The target is a bacterial DUF6891 domain-containing protein.

Target sequence: MSLSVDTLGEIRALVRGGFDERDDIIEILCEEMYEPGELDEQAVEQAVDAAFSELEREKRQWPAVTDCDRLEQAFLALNKRGVIALHNAGYTQDDGYADVQEVFSEHPEQDSVSGYCFYHGQDLECVVSGGGLYLAFGPMDPVHEETEGPVVGTLIVEELTKAGLDVQWDGTFAHRIFIPDMDWQRR

Starting nanobody, numbered sequentially along the chain: AVQLQASGGGFVQPGGSLRLSCAASGFTDSNYEIGWFRQAPGKEREFVSAIDWSNGYTYYADSVKGRFTISRDNSKNTVYLQMNSLRAEDTATYYCARKDLNANGRAGGPGAYDVWGQGTQVTVSS

Backbone model:
């Protein structure tokens, strides 16, 4: 039984996102995203394997340094500067805030943390499909979002720009930081 | 001003189908997402489905995947939610809402959406 176009698109997005392994993707589709038994599991396995094979062929043509490598470098630098920077934090923006709070609660030096940024699973789906990457950000204390948010945002834009990413941001807390021409090539 | 009008609700038997419509007006760009939410009596509002207007990418809550399809008609500035294989647990007031994709701040779920349509009632009854 053939899979729908929508399901094939979901498989492609999960494979290309670069956060899940083959068996995890099959489990996500067959047991979480859909009810058990709803999808033809053999068809899912075949489509996942085909998507990974296509991706492996494309990887041979990727540049030595990808935009995902630049994002990783920026996020590493941000964490060293007291900005909690999380990849693929939850599925929704609300989930991302929860993930930030969890990381903060376990952080060994909470006094050194001035802010956060993240993209979540919906943002990941957007950038994988060519729509650019949105980063949510802010200070740890939401009371200070308007006054401290722009300071945190400036640090984030600085590190993203240093890493070689093209960044759009209006300088205010009201709007997210945006990377419009990002090639999502995550190894 | 940005406005949303939701319609298409009604009574349907289990296994039946309905199509909801969300007509949008007053938009000045395409950098937004239109989402459907639902709220059953005594429960919190929950995400159902969304579509990114700029690139057409779609999102679904796990509980509706494979049964519901979201789509858009650019010529009518309208988003549709096709609901198939309806179940009693789908009974709720359905709302459409807009999320500005540039918006920042503590948001996720319904709090991230800044414009809401009036609800339309869907009742699935045996």
């Amino acid at each position: 039984m053939s899979l729908s176009v929508d399901t094939l698109g979901e498989i492609r997005a999960l494979v290309r996102g670069g956060f899940d392994e083959r068996d995890d993707i099959i489990e996500i589709l067959c047991e979480e995203m859909y009810e058990p038994g709803e999808l033809d599991e053999q068809a899912v396995e075949q489509a996942v394997d085909a998507a990974f094979s296509e991706l492996e062929r494309e990887k041979r043509q990727w540049p030595a340094v990808t935009d995902c490598d630049r994002l990783e470098q920026a996020f590493l630098a941000l964490n060293k500067r007291g900005v909690i920077a999380l990849h693929n934090a939850g599925y929704t923006q609300d989930d991302g805030y929860a993930d930030v709070q969890e990381v903060f609660s376990e952080h060994p030096e909470q006094d050194s943390v001035s802010g956060y940024c993240f993209y979540h699973g919906q943002d990941l789906e957007c950038v994988v499909s060519g729509g650019g990457l949105y980063l949510a950000f802010g200070p740890m204390d939401p009371v200070h979002e308007e006054t401290e948010g722009p300071v945190v945002g400036t640090l984030i834009v600085e590190e993203l720009t240093k890493a070689g990413l093209d960044v759009q941001w209006d300088g205010t807390f009201a709007h997210r930081i945006f990377i419009p021409d990002m090639d999502w090539q995550r190894r | 001003a940005v406005q949303l009008q939701a319609s298409g609700g009604g009574f349907v038997q289990p296994g039946g189908s309905l199509r909801l419509s969300c007509a949008a007006s007053g938009f000045t760009d395409s950098n937004y997402e239109i989402g459907w939410f639902r709220q059953a009596p005594g429960k919190e509002r929950e995400f159902v489905s969304a579509i990114d207007w700029s690139n057409g990418y779609t999102y679904y809550a796990d509980s509706v995947k494979g049964r519901f399809t979201i789509s858009r008609d650019n010529s009518k500035n309208t988003v549709y939610l096709q609901m198939n294989s309806l179940r009693a647990e789908d009974t709720a007031t359905y709302y459409c809402a807009r999320k500005d994709l540039n918006a920042n701040g503590r948001a996720g779920g319904p709090g991230a959406y800044d414009v809401w349509g009036q609800g339309t009632q869907v009742t699935v009854s045996s």

All structures and effects on binding described here are computational predictions, not measurements.

## Mutant 1

The swaps p.Asn55Thr + p.Asn102Phe change CDR2 and CDR3, two of the nanobody's binding loops. The starting design, the first parent, has no reliable placement on the target, so neither asparagine has assignable contacts. Predicted affinity stays about the same, and the parent is kept. The mutant's placement is also uncertain.

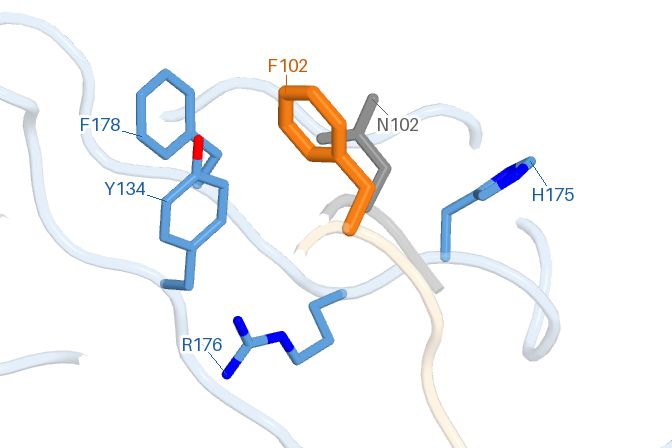
The p.Asn102Phe swap, with the old side chain in gray, the new one in orange, and target Tyr134, His175, Arg176 and Phe178 in blue. Here and below, any dashes link polar atoms that lie close in one sampled model; the text counts only contacts that most of the models share.

## Mutant 2

In CDR3, p.Asn102Trp + p.Arg106Tyr puts aromatic rings in place of two polar side chains whose partners are unknown. The pair is predicted to be harmless but brings no gain, and is dropped. No dependable pose emerges.

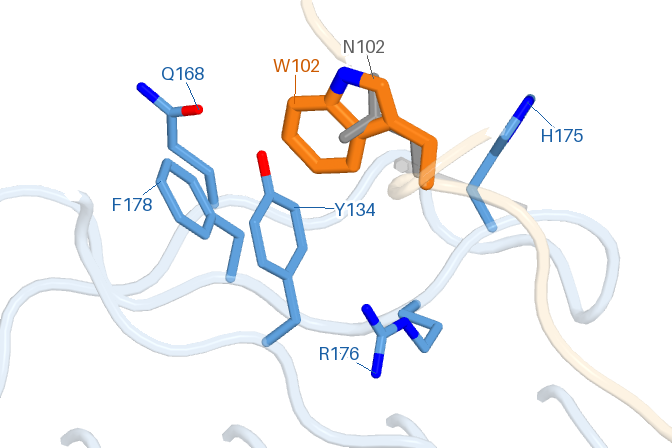
The p.Asn102Trp swap with target Tyr134, His175, Arg176 and Phe178.

## Mutant 3

The swap p.Asn104Ser shortens a CDR3 residue that has no defined contacts in the parent. Predicted affinity decreases, so Asn104 stays. With neither design reliably docked, contacts cannot explain the loss.

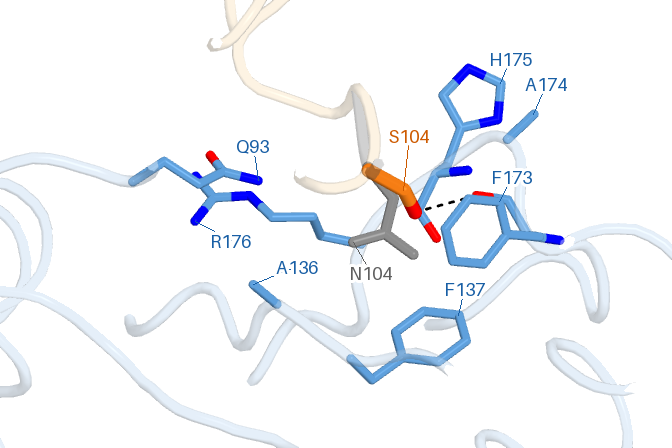
The p.Asn104Ser swap with target Ala136, Phe137, Phe173 and Arg176.

## Mutant 4

Here p.Arg106Tyr comes alone, removing a positive charge from CDR3 of the undocked parent. The mutant performs about as well in silico and is set aside. Its binding mode remains unresolved, so it says little about what this position prefers.

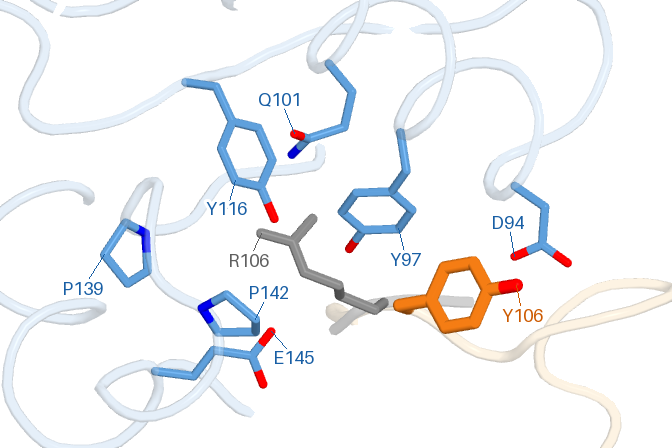
The p.Arg106Tyr swap with target Asp94, Tyr97, Pro142 and Glu145.

## Mutant 5

The swap p.Gly108Asn adds a polar side chain to a flexible CDR3 position with no established partner. Expected affinity is essentially unchanged, and the glycine is retained. The nanobody still has no settled position on the target.

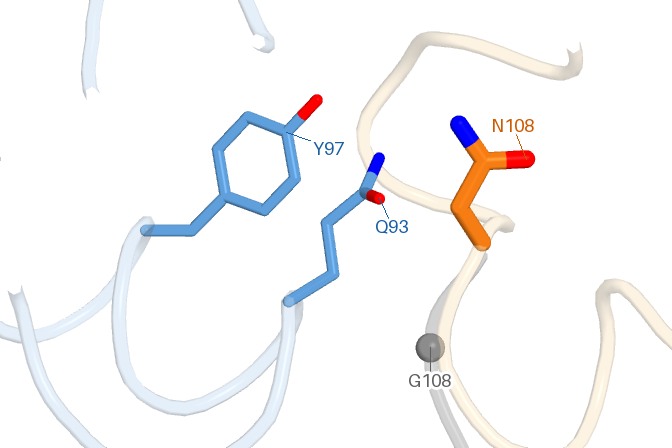
The p.Gly108Asn swap with target Gln93 and Tyr97, the old binder superimposed on the new pose.

## Mutant 6

With p.Asn102Ser, a CDR3 amide of unknown contacts gives way to a smaller hydroxyl side chain. Predicted affinity increases, and this mutant becomes the parent.

A credible pose now appears. Binder Ser102 rests against Tyr134 in a target strand, and its backbone hydrogen-bonds to the backbone of target Arg176. A small side chain may let the two main chains approach, which would fit the lack of benefit from the mutants carrying phenylalanine or tryptophan here.

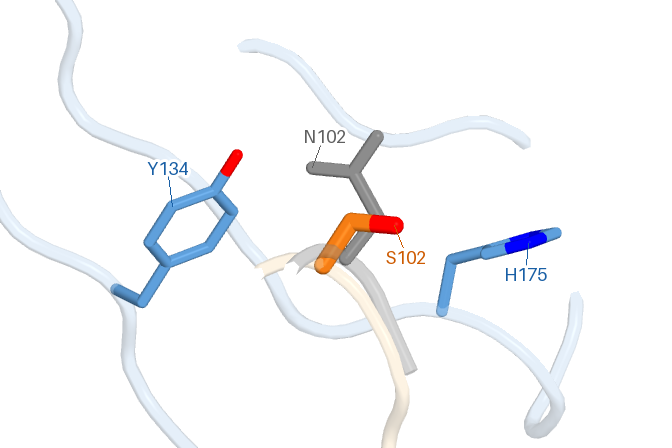
The p.Asn102Ser swap with target Tyr134 and His175.

## Mutant 7

In CDR2, p.Tyr59Thr removes a ring that lies against Gln122 in a target helix. The swap is predicted to be neutral, and the parent keeps its tyrosine. Binder Thr59 finds no lasting partner, while binder Asn31 gains contact with target Tyr134. Either the new contact compensates, or the ring contributes little in this pose.

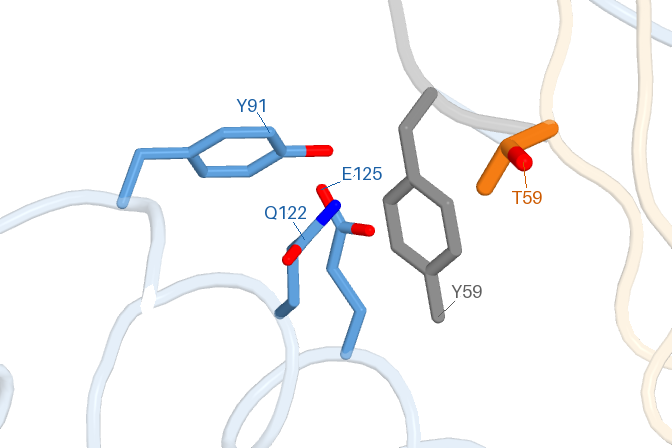
The p.Tyr59Thr swap with target Tyr91, Gln122 and Glu125.

## Mutant 8

Two CDR3 swaps come together, p.Leu101Gly + p.Gly109Arg. In the parent, Leu101 hydrogen-bonds through its backbone to target Arg176, and Gly109 only grazes target Asp94. The result is a predicted gain, and both swaps are carried forward.

Binder Gly101 keeps the backbone bond, and Arg109 forms a salt bridge with target Glu145. The pose also shifts. Binder Tyr57 moves from target Glu125 to target Tyr91 and Thr92, binder Tyr59 leaves target Gln122, and the backbone of binder Ala107 bonds to target Asp94. Added loop flexibility, the new charge pair or both could be responsible, since neither swap is tested alone.

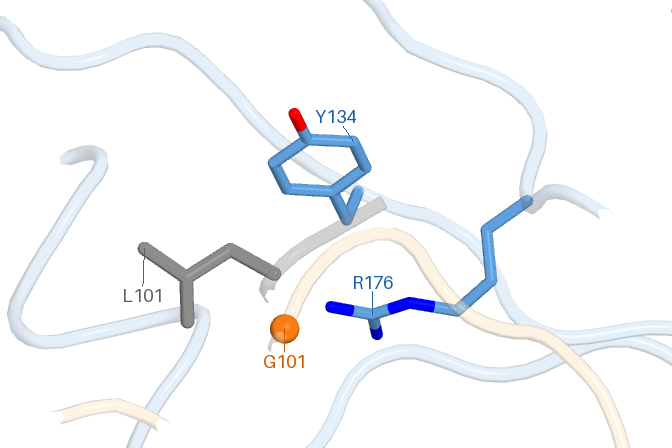
The p.Leu101Gly swap with target Tyr134 and Arg176.

## Mutant 9

The swap p.Asn104Phe replaces a CDR3 residue nestled among target Phe137, Phe173, His175 and Arg176. The asparagine hydrogen-bonds to the backbones of target Phe137 and Phe173 and shares a main-chain bond with target Ala174. Predicted affinity decreases sharply, and the swap is rejected. The mutant no longer docks reliably, perhaps because a rigid ring is too bulky for this pocket.

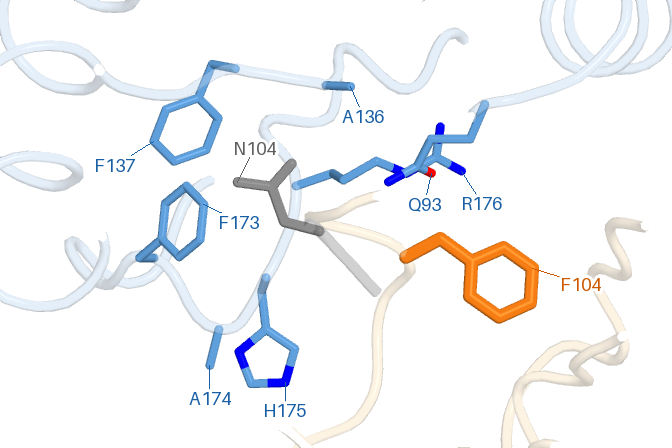
The p.Asn104Phe swap with target Phe137, Phe173, Ala174, His175 and Arg176.

## Mutant 10

The pair p.Lys99Ala + p.Arg106Trp removes two positive charges from CDR3. Binder Lys99 brushes target Gln93, while binder Arg106 lies against target Tyr97 and forms a salt bridge with target Glu145. The mutant underperforms in silico, so the parent stands.

Binder Ala99 makes no persistent contact, and Trp106 only skims target Asp94, Pro142 and Glu145, although binder Arg109 gains packing against that glutamate. Losing the interactions of Arg106 is a plausible cause, but the lysine swap may contribute.

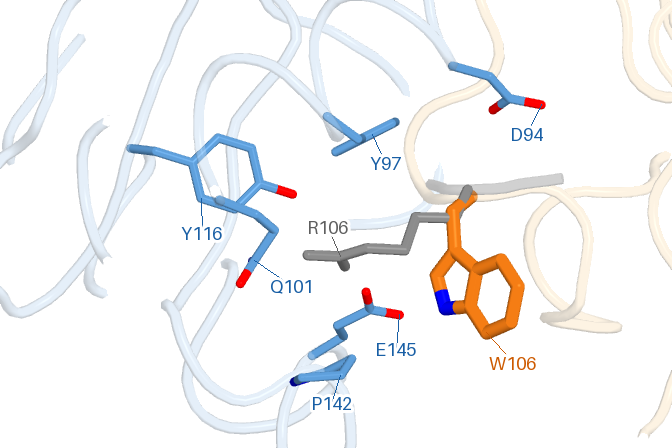
The p.Arg106Trp swap with target Asp94, Tyr97, Pro142 and Glu145.

## Mutant 11

The swaps p.Ser54Leu + p.Ala107Val add hydrophobic bulk to CDR2 and CDR3. Binder Ser54 has no stable partner, and Ala107 bonds through its backbone to target Asp94. Together they are expected to enhance affinity, and both enter the parent.

Binder Val107 retains the hydrogen bond and now also packs against Asp94 in its target helix, while binder Leu54 just reaches target Gln122. A closer fit around the valine is a reasonable explanation, though the two effects cannot be separated.

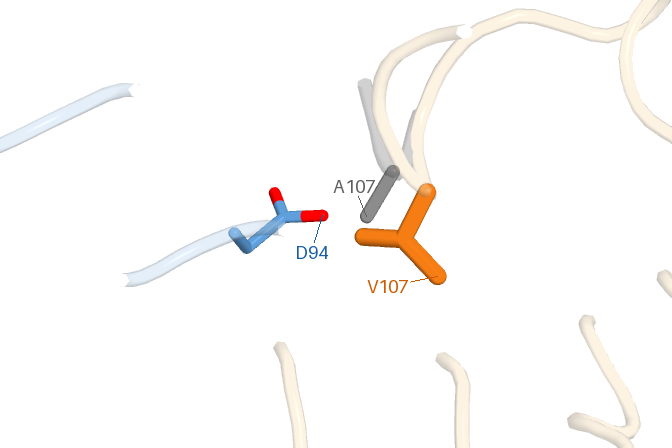
The p.Ala107Val swap with target Asp94.

## Mutant 12

Now p.Arg106Trp is made alone, replacing an arginine that leans on Tyr97 in a target helix. It is predicted to be harmful, and the arginine stays.

Binder Trp106 still contacts target Tyr97 and adds a backbone hydrogen bond to it, and binder Asp52 gains a bond to target Gln122. These contacts do not explain the loss. A flexible, positive side chain may better suit the nearby target Asp94 and Glu145. Tyrosine's earlier neutrality comes from a parent with no settled pose, where that charge might not matter.

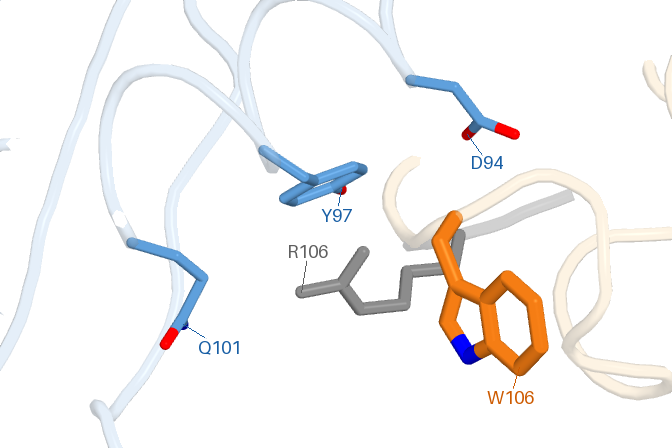
The p.Arg106Trp swap with target Asp94, Tyr97 and Gln101.

## Mutant 13

With p.Asp52Leu + p.Asn104Met, two polar binder residues become hydrophobic. Asp52 in CDR2 makes glancing contact with target Gln122, and Asn104 sits in its pocket, bonded to the backbones of target Phe137, Phe173 and Ala174. A large predicted loss follows, and neither swap is kept.

Binder Leu52 packs against target Gln122. Binder Met104 loses the amide's hydrogen bonds but keeps the main-chain bond and extends its packing to target Ala136 and Ala174. Binder Asn55 and Tyr59 gain contacts with target Tyr91 and Thr92, respectively, while binder Val107 loses its bond to target Asp94. The long methionine may displace CDR3, or removing the aspartate may be costly; this pair cannot tell which.

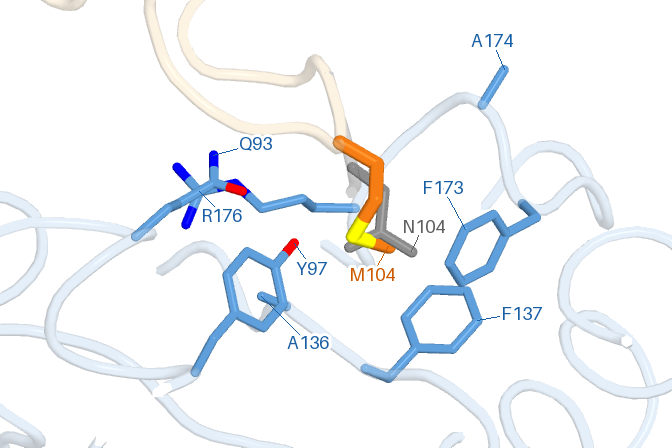
The p.Asn104Met swap with target Ala136, Phe137, Phe173, Ala174 and Arg176.

## Mutant 14

The swap p.Asn104Leu puts a nonpolar side chain of similar shape in place of the amide bonded to the backbones of target Phe137 and Phe173. The mutant outperforms the parent in silico and replaces it.

Binder Leu104 gives up those bonds, keeps the main-chain bond with target Ala174, and fits against target Ala136, Phe137, Phe173, His175 and Arg176. Binder Asp52 gains a hydrogen bond to target Gln122, binder Tyr59 moves from target Asp94 to Thr92, and binder Arg106 settles against target Asp94. The salt bridge from binder Arg109 to target Glu145 disappears.

The pocket appears to select for size and shape more than polarity. Leucine branches as asparagine does, whereas serine may be too small, phenylalanine too large and methionine possibly too long.

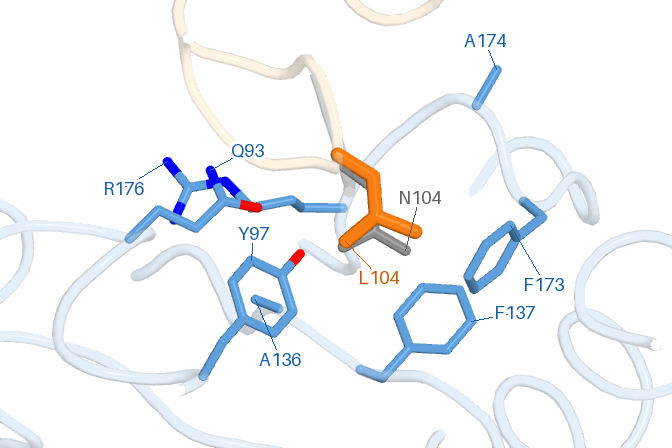
The p.Asn104Leu swap with target Ala136, Phe137, Phe173, Ala174 and Arg176.

## Mutant 15

In CDR3, p.Ser102Arg places a long, charged side chain where serine touches target Tyr134 and pairs its backbone with that of target Arg176. The swap is expected to reduce affinity greatly and is discarded. Binder Arg102 keeps both interactions, so the contacts leave the drop unexplained. Crowding or repulsion from target Arg176 is possible, consistent with serine faring best of the residues tried here.

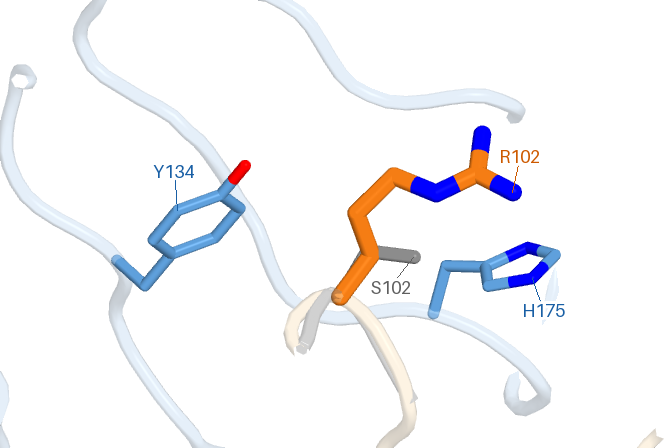
The p.Ser102Arg swap with target Tyr134 and His175.

## The best design and the target's preferences

Mutant 14 is the best overall, with a confidently modelled interface and a large predicted gain over the start. It carries p.Ser54Leu + p.Leu101Gly + p.Asn102Ser + p.Asn104Leu + p.Ala107Val + p.Gly109Arg.

Final sequence: AVQLQASGGGFVQPGGSLRLSCAASGFTDSNYEIGWFRQAPGKEREFVSAIDWLNGYTYYADSVKGRFTISRDNSKNTVYLQMNSLRAEDTATYYCARKDGSALGRVGRPGAYDVWGQGTQVTVSS

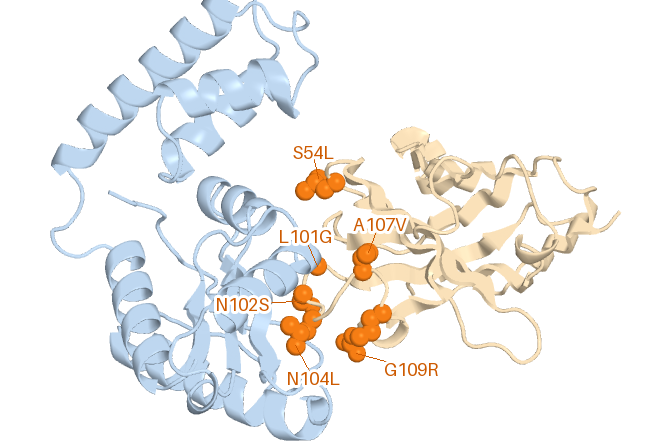
The final complex, with the target in pale blue, the binder in pale orange and the side chains that differ from the start as orange spheres.

The predictions favor a CDR3 whose backbone lies close to the target. Main-chain groups of binder Gly101 and Ser102 bond to target Arg176, Ala103 to target Gln93, Leu104 to target Ala174, Gly105 to target Gln93 and Tyr97, and Val107 to target Asp94. From CDR2, Asp52 bonds to target Gln122, while Tyr57 and Tyr59 cover the target loop at Tyr91 and Thr92.

The clearest predicted preferences in the binder are a small serine at 102, a medium, branched hydrophobic residue at 104, and arginine over tryptophan at 106. Gly101 with Arg109, and Leu54 with Val107, are supported only as pairs. The predictions argue against arginine at 102, serine or phenylalanine at 104, and Leu52 combined with Met104. They seem to reward side chains that fit without disturbing the loop's backbone bonds, and extra contacts alone do not ensure higher predicted affinity.